# Designing a minibinder for a NADAR domain-containing protein

Target, a NADAR domain-containing protein: MAEIIPEFVGQYRFLSNFHVEADGKTVEHRFQAAKATTPEDHARVMAAVDPNKAKYAGRSIQLRTDWEQVKVQIMVGLLQQKFADPELRQKLADTGTAYLQEGNHWNDRYWGVDRKTGIGRNVLGHSLMLVRATL

Starting binder: MNKELEKRIKAFEKSIKIFEEMKEEVKKSEENNPEDRKLKKEVIKMIRIQIKRAKEIIKEIEKELKELQ

Predicted structure:
Amino acid sequence: MAEIIPEFVGQYRFLSNFHVEADGKTVEHRFQAAKATTPEDHARVMAAVDPNKAKYAGRSIQLRTDWEQVKVQIMVGLLQQKFADPELRQKLADTGTAYLQEGNHWNDRYWGVDRKTGIGRNVLGHSLMLVRATL
Amino acid sequence: MNKELEKRIKAFEKSIKIFEEMKEEVKKSEENNPEDRKLKKEVIKMIRIQIKRAKEIIKEIEKELKELQ
């Protein structure tokens, strides 16, 4: 009966884009790599040793010109892939109908919300809720 | 108790607005290949379903509030 999950920490860390999947990569890797306009840049981002380095690498590559129009559907697709794993799928299903919120302190108010004020669009949380509904 | 139910309605109402905005953003994307076209259509469908479900949940909560008065 959790009505709101306000931040992806502790038992809810698996909801974070920084969660390390079976291949050692993360949604953050794949999301940043999806910005690439060449196979070489895609491979370079995917090769990052951790999601922080993937995020940094994603800032230095040539950005696809349609990125702002495709980023949401790409995120949903990547989350569908992540939650195809049976264990992660069950953990996502176990959140029931709870409102999923990426509370953060680093001022990402598009994908998440400010954890103190709740201000933000929480697009990651909404994307997760879309995927949860397909289970 | 009534405050918790009202908070849930407000959260779903805000969520519906966010889903509508996401749907419009996805609709603007170009369909450059068959796989992008398929994903775009699937995501739009998922959003429409969630908006409908959220509206149904709001109605159920509103009914529950009415029964508590």

All structures and binding outcomes here are computer predictions, not measurements.

## 1. Phe12Trp

Problem: Phe12, in the binder's first helix, only grazes target Thr97. How does the larger tryptophan fare?

Solution: The variant is a better predicted binder and becomes the reference. Trp12 packs against target Tyr99 and Met129, probably because its broader ring reaches hydrophobic surface that phenylalanine misses.

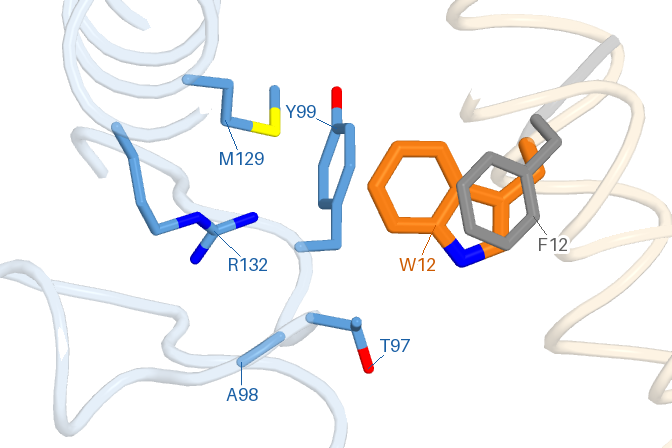
Phe12Trp near target Thr97, Tyr99 and Met129, with the old side chain gray, the new one orange and target residues blue. These views use one predicted model apiece and draw its polar contacts as dashes; the text follows the consensus of the predictions, so the two can differ.

## 2. Lys14Arg

Problem: Lys14, in the first helix, brushes target Gly118 and Gly120. Does arginine change anything?

Solution: The calculation rates the two about equally, so the reference stays. Arg14 finds no lasting partner, which suggests a peripheral position.

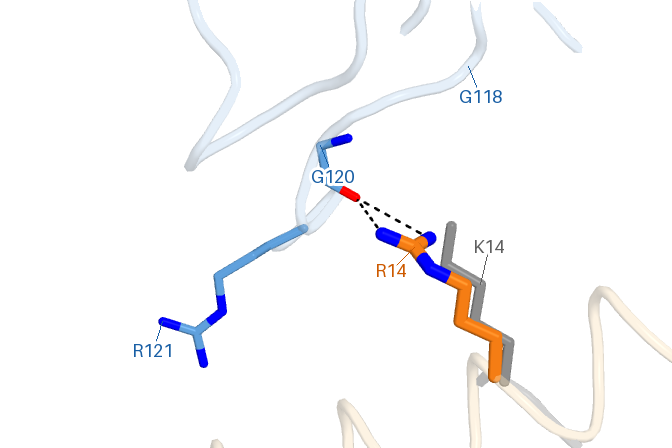
Lys14Arg near target Gly118, Gly120 and Arg121.

## 3. Met22Lys/Asp36Gln/Met46Arg

Problem: Met22, in the first helix, rests on target Val123 and His126. In the second helix, Asp36 forms a salt bridge with target Arg64, and Met46 contacts target Val76, Gln80, Leu130, Val131 and Thr134. What follows from replacing all three?

Solution: The calculation strongly disfavors this variant, and it is dropped. No reliable binding arrangement emerges. Forcing charges onto largely hydrophobic surface is a likely cause, though losing the salt bridge may contribute.

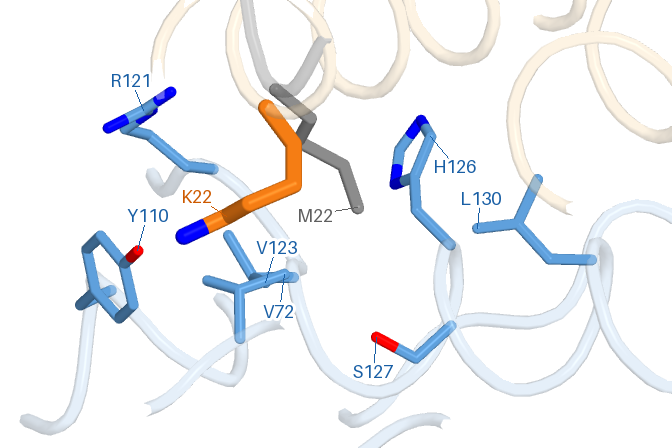
Met22Lys near target Val123, His126 and Leu130, with the variant overlaid on the reference pose.

## 4. Ser29His/Arg53Ile

Problem: Ser29, in the binder's loop, touches target Gln69 and hydrogen-bonds to target Gln73. Arg53, in the second helix, hardly reaches target Thr97. How does this pair of substitutions perform?

Solution: Superior by the score, the variant becomes the reference. His29 lies against target Asp66, Gln69 and Val70, while Ile53 packs on target Ala133. Binder Glu31 now hydrogen-bonds to target Gln73. Either substitution could help by improving the packing.

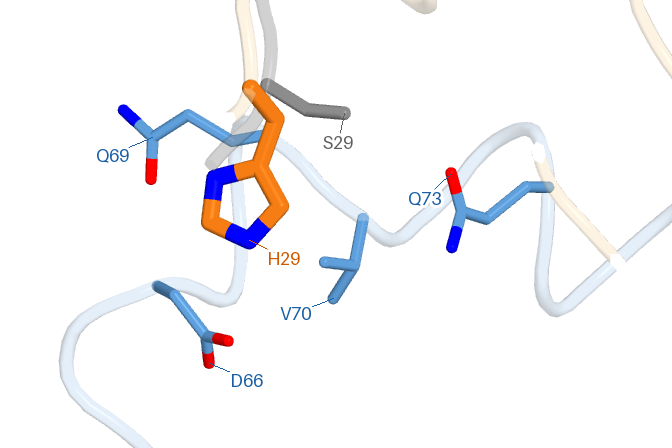
Ser29His near target Asp66, Gln69, Val70 and Gln73.

## 5. Arg8Tyr/Ile18Asp/Met22Arg

Problem: In the first helix, Arg8 has no stable contact, Ile18 leans on target Arg121 and His126, and Met22 on target Val123 and His126. What do these substitutions do?

Solution: They are predicted to be very harmful and are discarded. The model cannot place the binder with confidence. Two hydrophobic contacts have become charged side chains, which plausibly resist burial against the target.

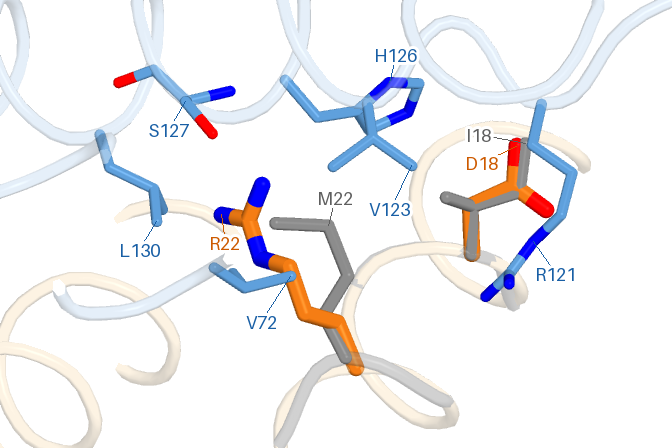
Met22Arg and Ile18Asp near target Arg121, Val123 and His126, with the variant overlaid on the reference pose.

## 6. Glu4His

Problem: Glu4, near the binder's N-terminus, has no regular target partner. What is the effect of histidine?

Solution: The substitution is predicted to be harmless but no improvement, and is not kept. His4 hydrogen-bonds to target Glu3, a bond that may be worth little at the edge, where water competes.

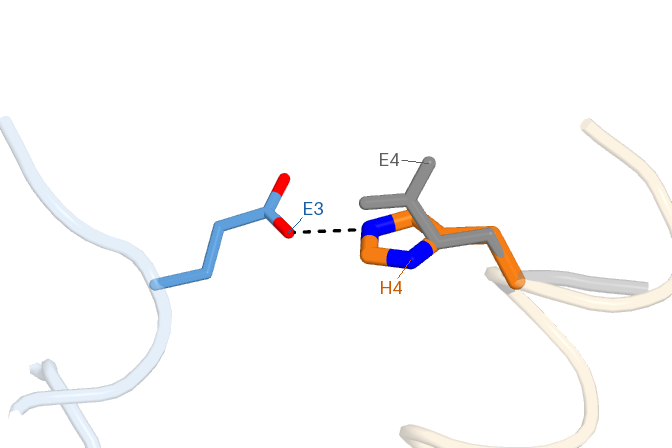
Glu4His beside target Glu3.

## 7. Glu42Arg

Problem: Glu42, in the second helix, hydrogen-bonds to target Gln80. Does reversing its charge matter?

Solution: The computed outcome hardly moves, and the reference stands. Arg42 also hydrogen-bonds to target Gln80 and packs against it. A neutral amide can both donate and accept hydrogen bonds, which probably lets either charge serve.

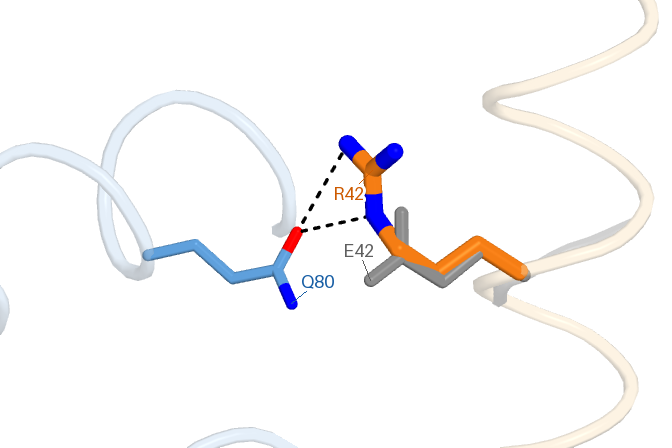
Glu42Arg beside target Gln80.

## 8. Ile53Pro

Problem: Ile53 sits against target Ala133. How does proline compare?

Solution: The variant is a poorer predicted binder and is set aside. Pro53 makes no consistent contact, and binder Met46 and Gln50 lose target Gln80 and Met129, respectively. Lacking a backbone NH, proline may distort the second helix, and new contacts along the first apparently do not compensate.

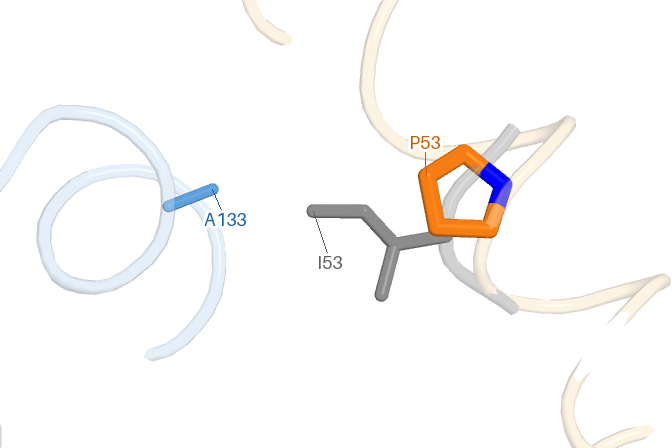
Ile53Pro beside target Ala133.

## 9. Ile18Arg/Glu21Trp

Problem: Ile18 packs on target Arg121 and His126, while Glu21, a turn further along, forms a salt bridge with that arginine. What happens when both change?

Solution: The pair is computed to be unfavorable, leaving the reference in place. Trp21 packs on target Tyr110, Arg121 and Val123, and Arg18 keeps the old packing while hydrogen-bonding to the target Arg121 backbone. However, that arginine now has a positive neighbor instead of a negative partner, which may outweigh the gains.

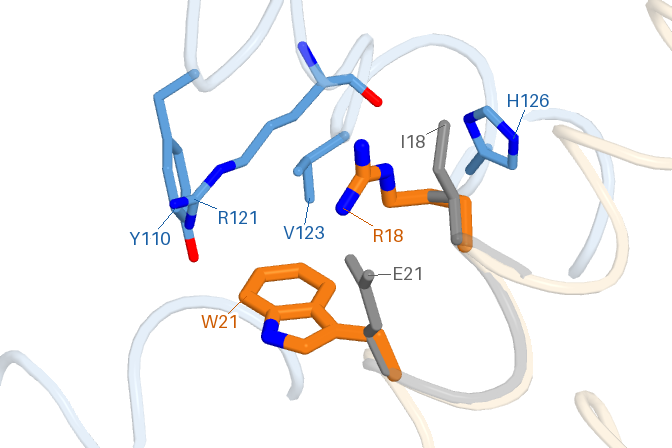
Ile18Arg and Glu21Trp near target Tyr110, Arg121, Val123 and His126.

## 10. Arg8Lys/Ser15Ala

Problem: Arg8 holds no steady contact, and Ser15, in the same helix, hydrogen-bonds to target His126. What do two modest chemical changes bring?

Solution: The variant is far inferior by the score and is dropped. Lys8 remains unengaged, while Ala15 meets target Ala133 instead. Removing the hydroxyl may release an anchor that positions the helix.

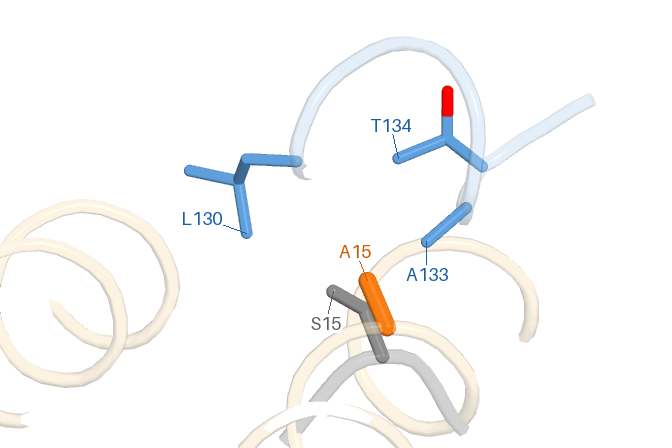
Ser15Ala near target Leu130, Ala133 and Thr134, with the old binder overlaid on the new pose.

## 11. Leu5Arg/Ser15Phe/Met46Gln

Problem: Leu5, early in the first helix, lacks a steady partner. Ser15 bonds to target His126, and Met46 covers the patch around target Val76, Leu130 and Val131. How does this combination fare?

Solution: It is a much poorer predicted binder and is not kept. No dependable pose is found. Phenylalanine may crowd the serine's site, and glutamine is probably too polar for the methionine's patch.

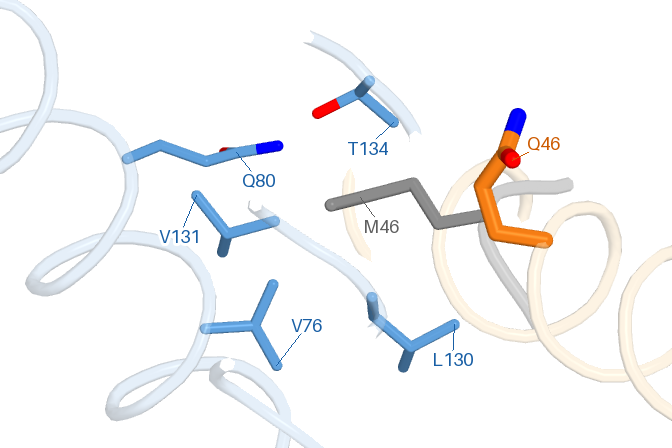
Met46Gln near target Val76, Gln80, Leu130, Val131 and Thr134.

## 12. Arg8Ala/Ser15Ala/Glu42Asn

Problem: Arg8 is unengaged, while Ser15 and Glu42 hydrogen-bond to target His126 and Gln80, respectively. What does shrinking all three do?

Solution: The result is computed to be highly unfavorable, so the reference remains. Ala15 touches target His126 without the hydrogen bond, and neither Ala8 nor Asn42 holds a contact. Suspicion again falls on losing Ser15, although both Ser15Ala variants also replace Arg8.

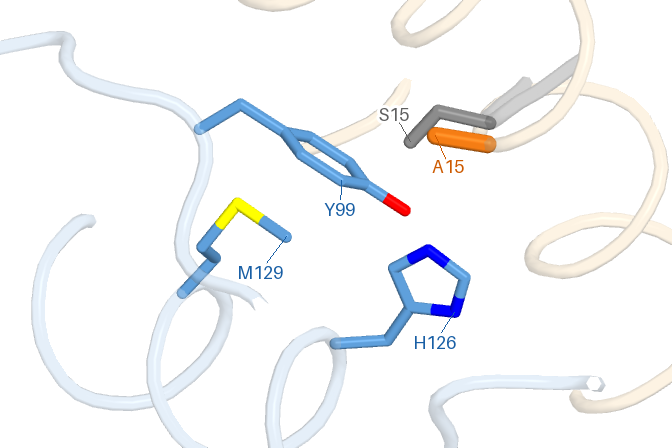
Ser15Ala near target Tyr99, His126 and Met129.

## 13. Trp12Ile/Glu25Lys

Problem: Trp12 lies on target Ala98, Tyr99 and Met129. Glu25, late in the first helix, has no persistent contact in the reference. How do isoleucine and lysine compare?

Solution: Heavily disfavored by the calculation, the variant is discarded. Ile12 loses the ring's contacts, and Lys25 hydrogen-bonds to target Tyr110 but approaches the positive target Lys71. Lost packing and repulsion could both contribute.

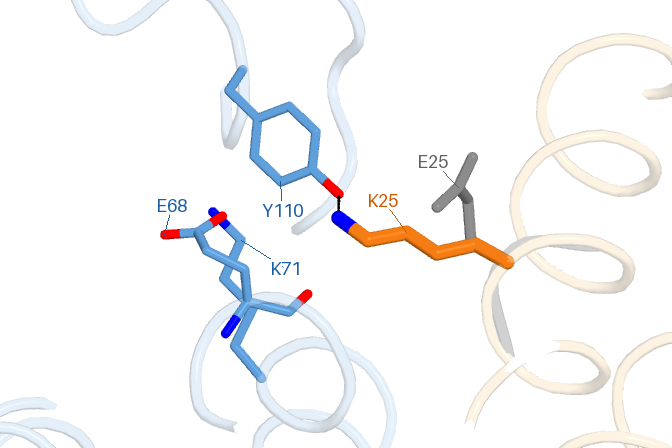
Glu25Lys near target Glu68, Lys71 and Tyr110.

## 14. Trp12Val/Ile49Phe/Gln50Phe

Problem: Trp12 covers target Ala98, Tyr99 and Met129. In the second helix, Ile49 skims target Ala133 and Thr134, and Gln50 packs on target Met129, Leu130 and Ala133. What comes of redistributing the aromatic rings?

Solution: The variant is inferior by the score and is not adopted. The binder docks differently, with Phe50 on target Val123, His126 and Leu130, while Val12 and Phe49 make only glancing contact. Losing the tryptophan and adding bulk elsewhere may together displace it.

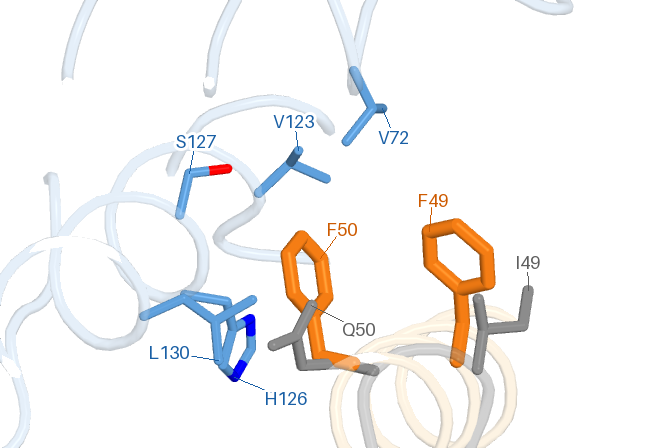
Gln50Phe and Ile49Phe near target Val72, Val123, His126 and Leu130, with the old binder overlaid on the new pose.

## 15. Glu31Ile

Problem: Glu31, in the loop, hydrogen-bonds to target Gln73. How does a hydrophobic side chain do here?

Solution: The substitution is computed to be roughly neutral, and the reference is unchanged. Ile31 only brushes target Val70 and Gln73, while the backbone of binder Asp36 bonds to the latter. The glutamate's hydrogen bond thus seems dispensable.

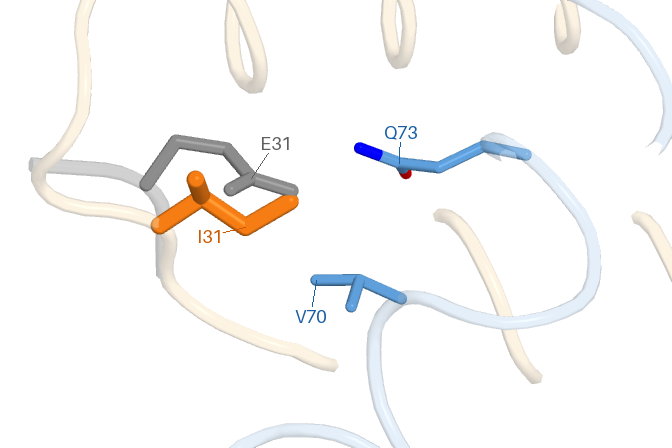
Glu31Ile near target Val70 and Gln73.

## 16. Ala11Leu/Val26Ala/Glu31Leu

Problem: In the first helix, Ala11 has no stable contact and Val26 scarcely touches target Gln73, to which Glu31 hydrogen-bonds. What is the combined effect?

Solution: The calculation favors this variant, making it the reference. Leu11 packs on target Ile4 and Tyr99, Leu31 packs on target Val70, and Ala26 stays clear. Added hydrophobic contact is the likely reason, though no substitution can be credited alone.

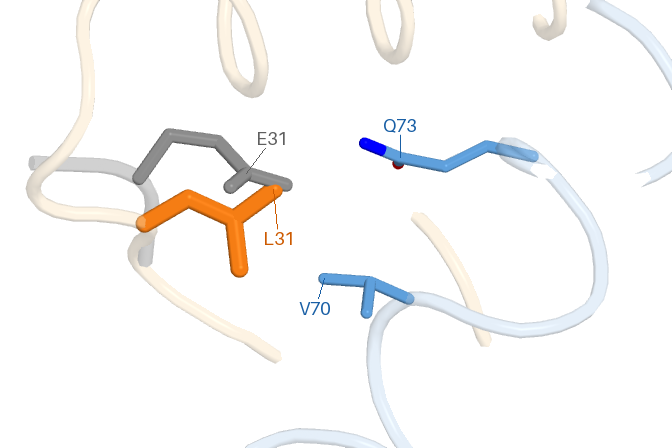
Glu31Leu near target Val70 and Gln73.

## The resulting design

The best design carries Ala11Leu/Phe12Trp/Val26Ala/Ser29His/Glu31Leu/Arg53Ile. It is a far better predicted binder than the start, with a confidently modelled interface.

Final binder: MNKELEKRIKLWEKSIKIFEEMKEEAKKHELNNPEDRKLKKEVIKMIRIQIKIAKEIIKEIEKELKELQ

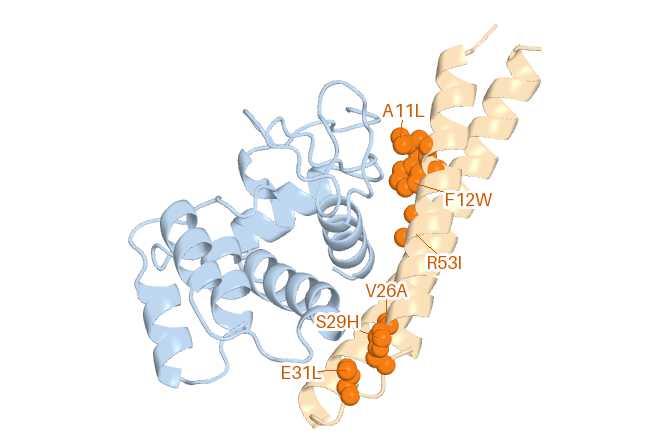
The final complex, with the target pale blue, the binder pale orange and side chains that differ from the start as orange spheres.

## What the predictions favor

The predictions favor hydrophobic packing along the target helix bearing His126, Met129, Leu130 and Ala133. Binder Ile18, Phe19, Met22, Met46, Ile47 and Ile53 supply it, alongside the polar Gln50. A large aromatic at binder position 12 suits target Tyr99 and Met129, and tryptophan there is the only gain isolated to one substitution. Leucines at binder positions 11 and 31, and histidine at 29, extend the contact as parts of favored combinations.

Among polar contacts, the calculations support keeping binder Ser15 on target His126, and acidic binder residues 21 and 36 facing target Arg121 and Arg64, although this evidence comes from combined substitutions. Binder positions 4, 14 and 42 tolerate the polar replacements tried singly.

The predictions argue against proline at binder position 53. With less certainty about individual causes, they also disfavor charges at binder positions 18, 22 and 46, glutamine at 46, shrinking Trp12, replacing Ser15, and placing positive side chains beside target Arg121 or Lys71.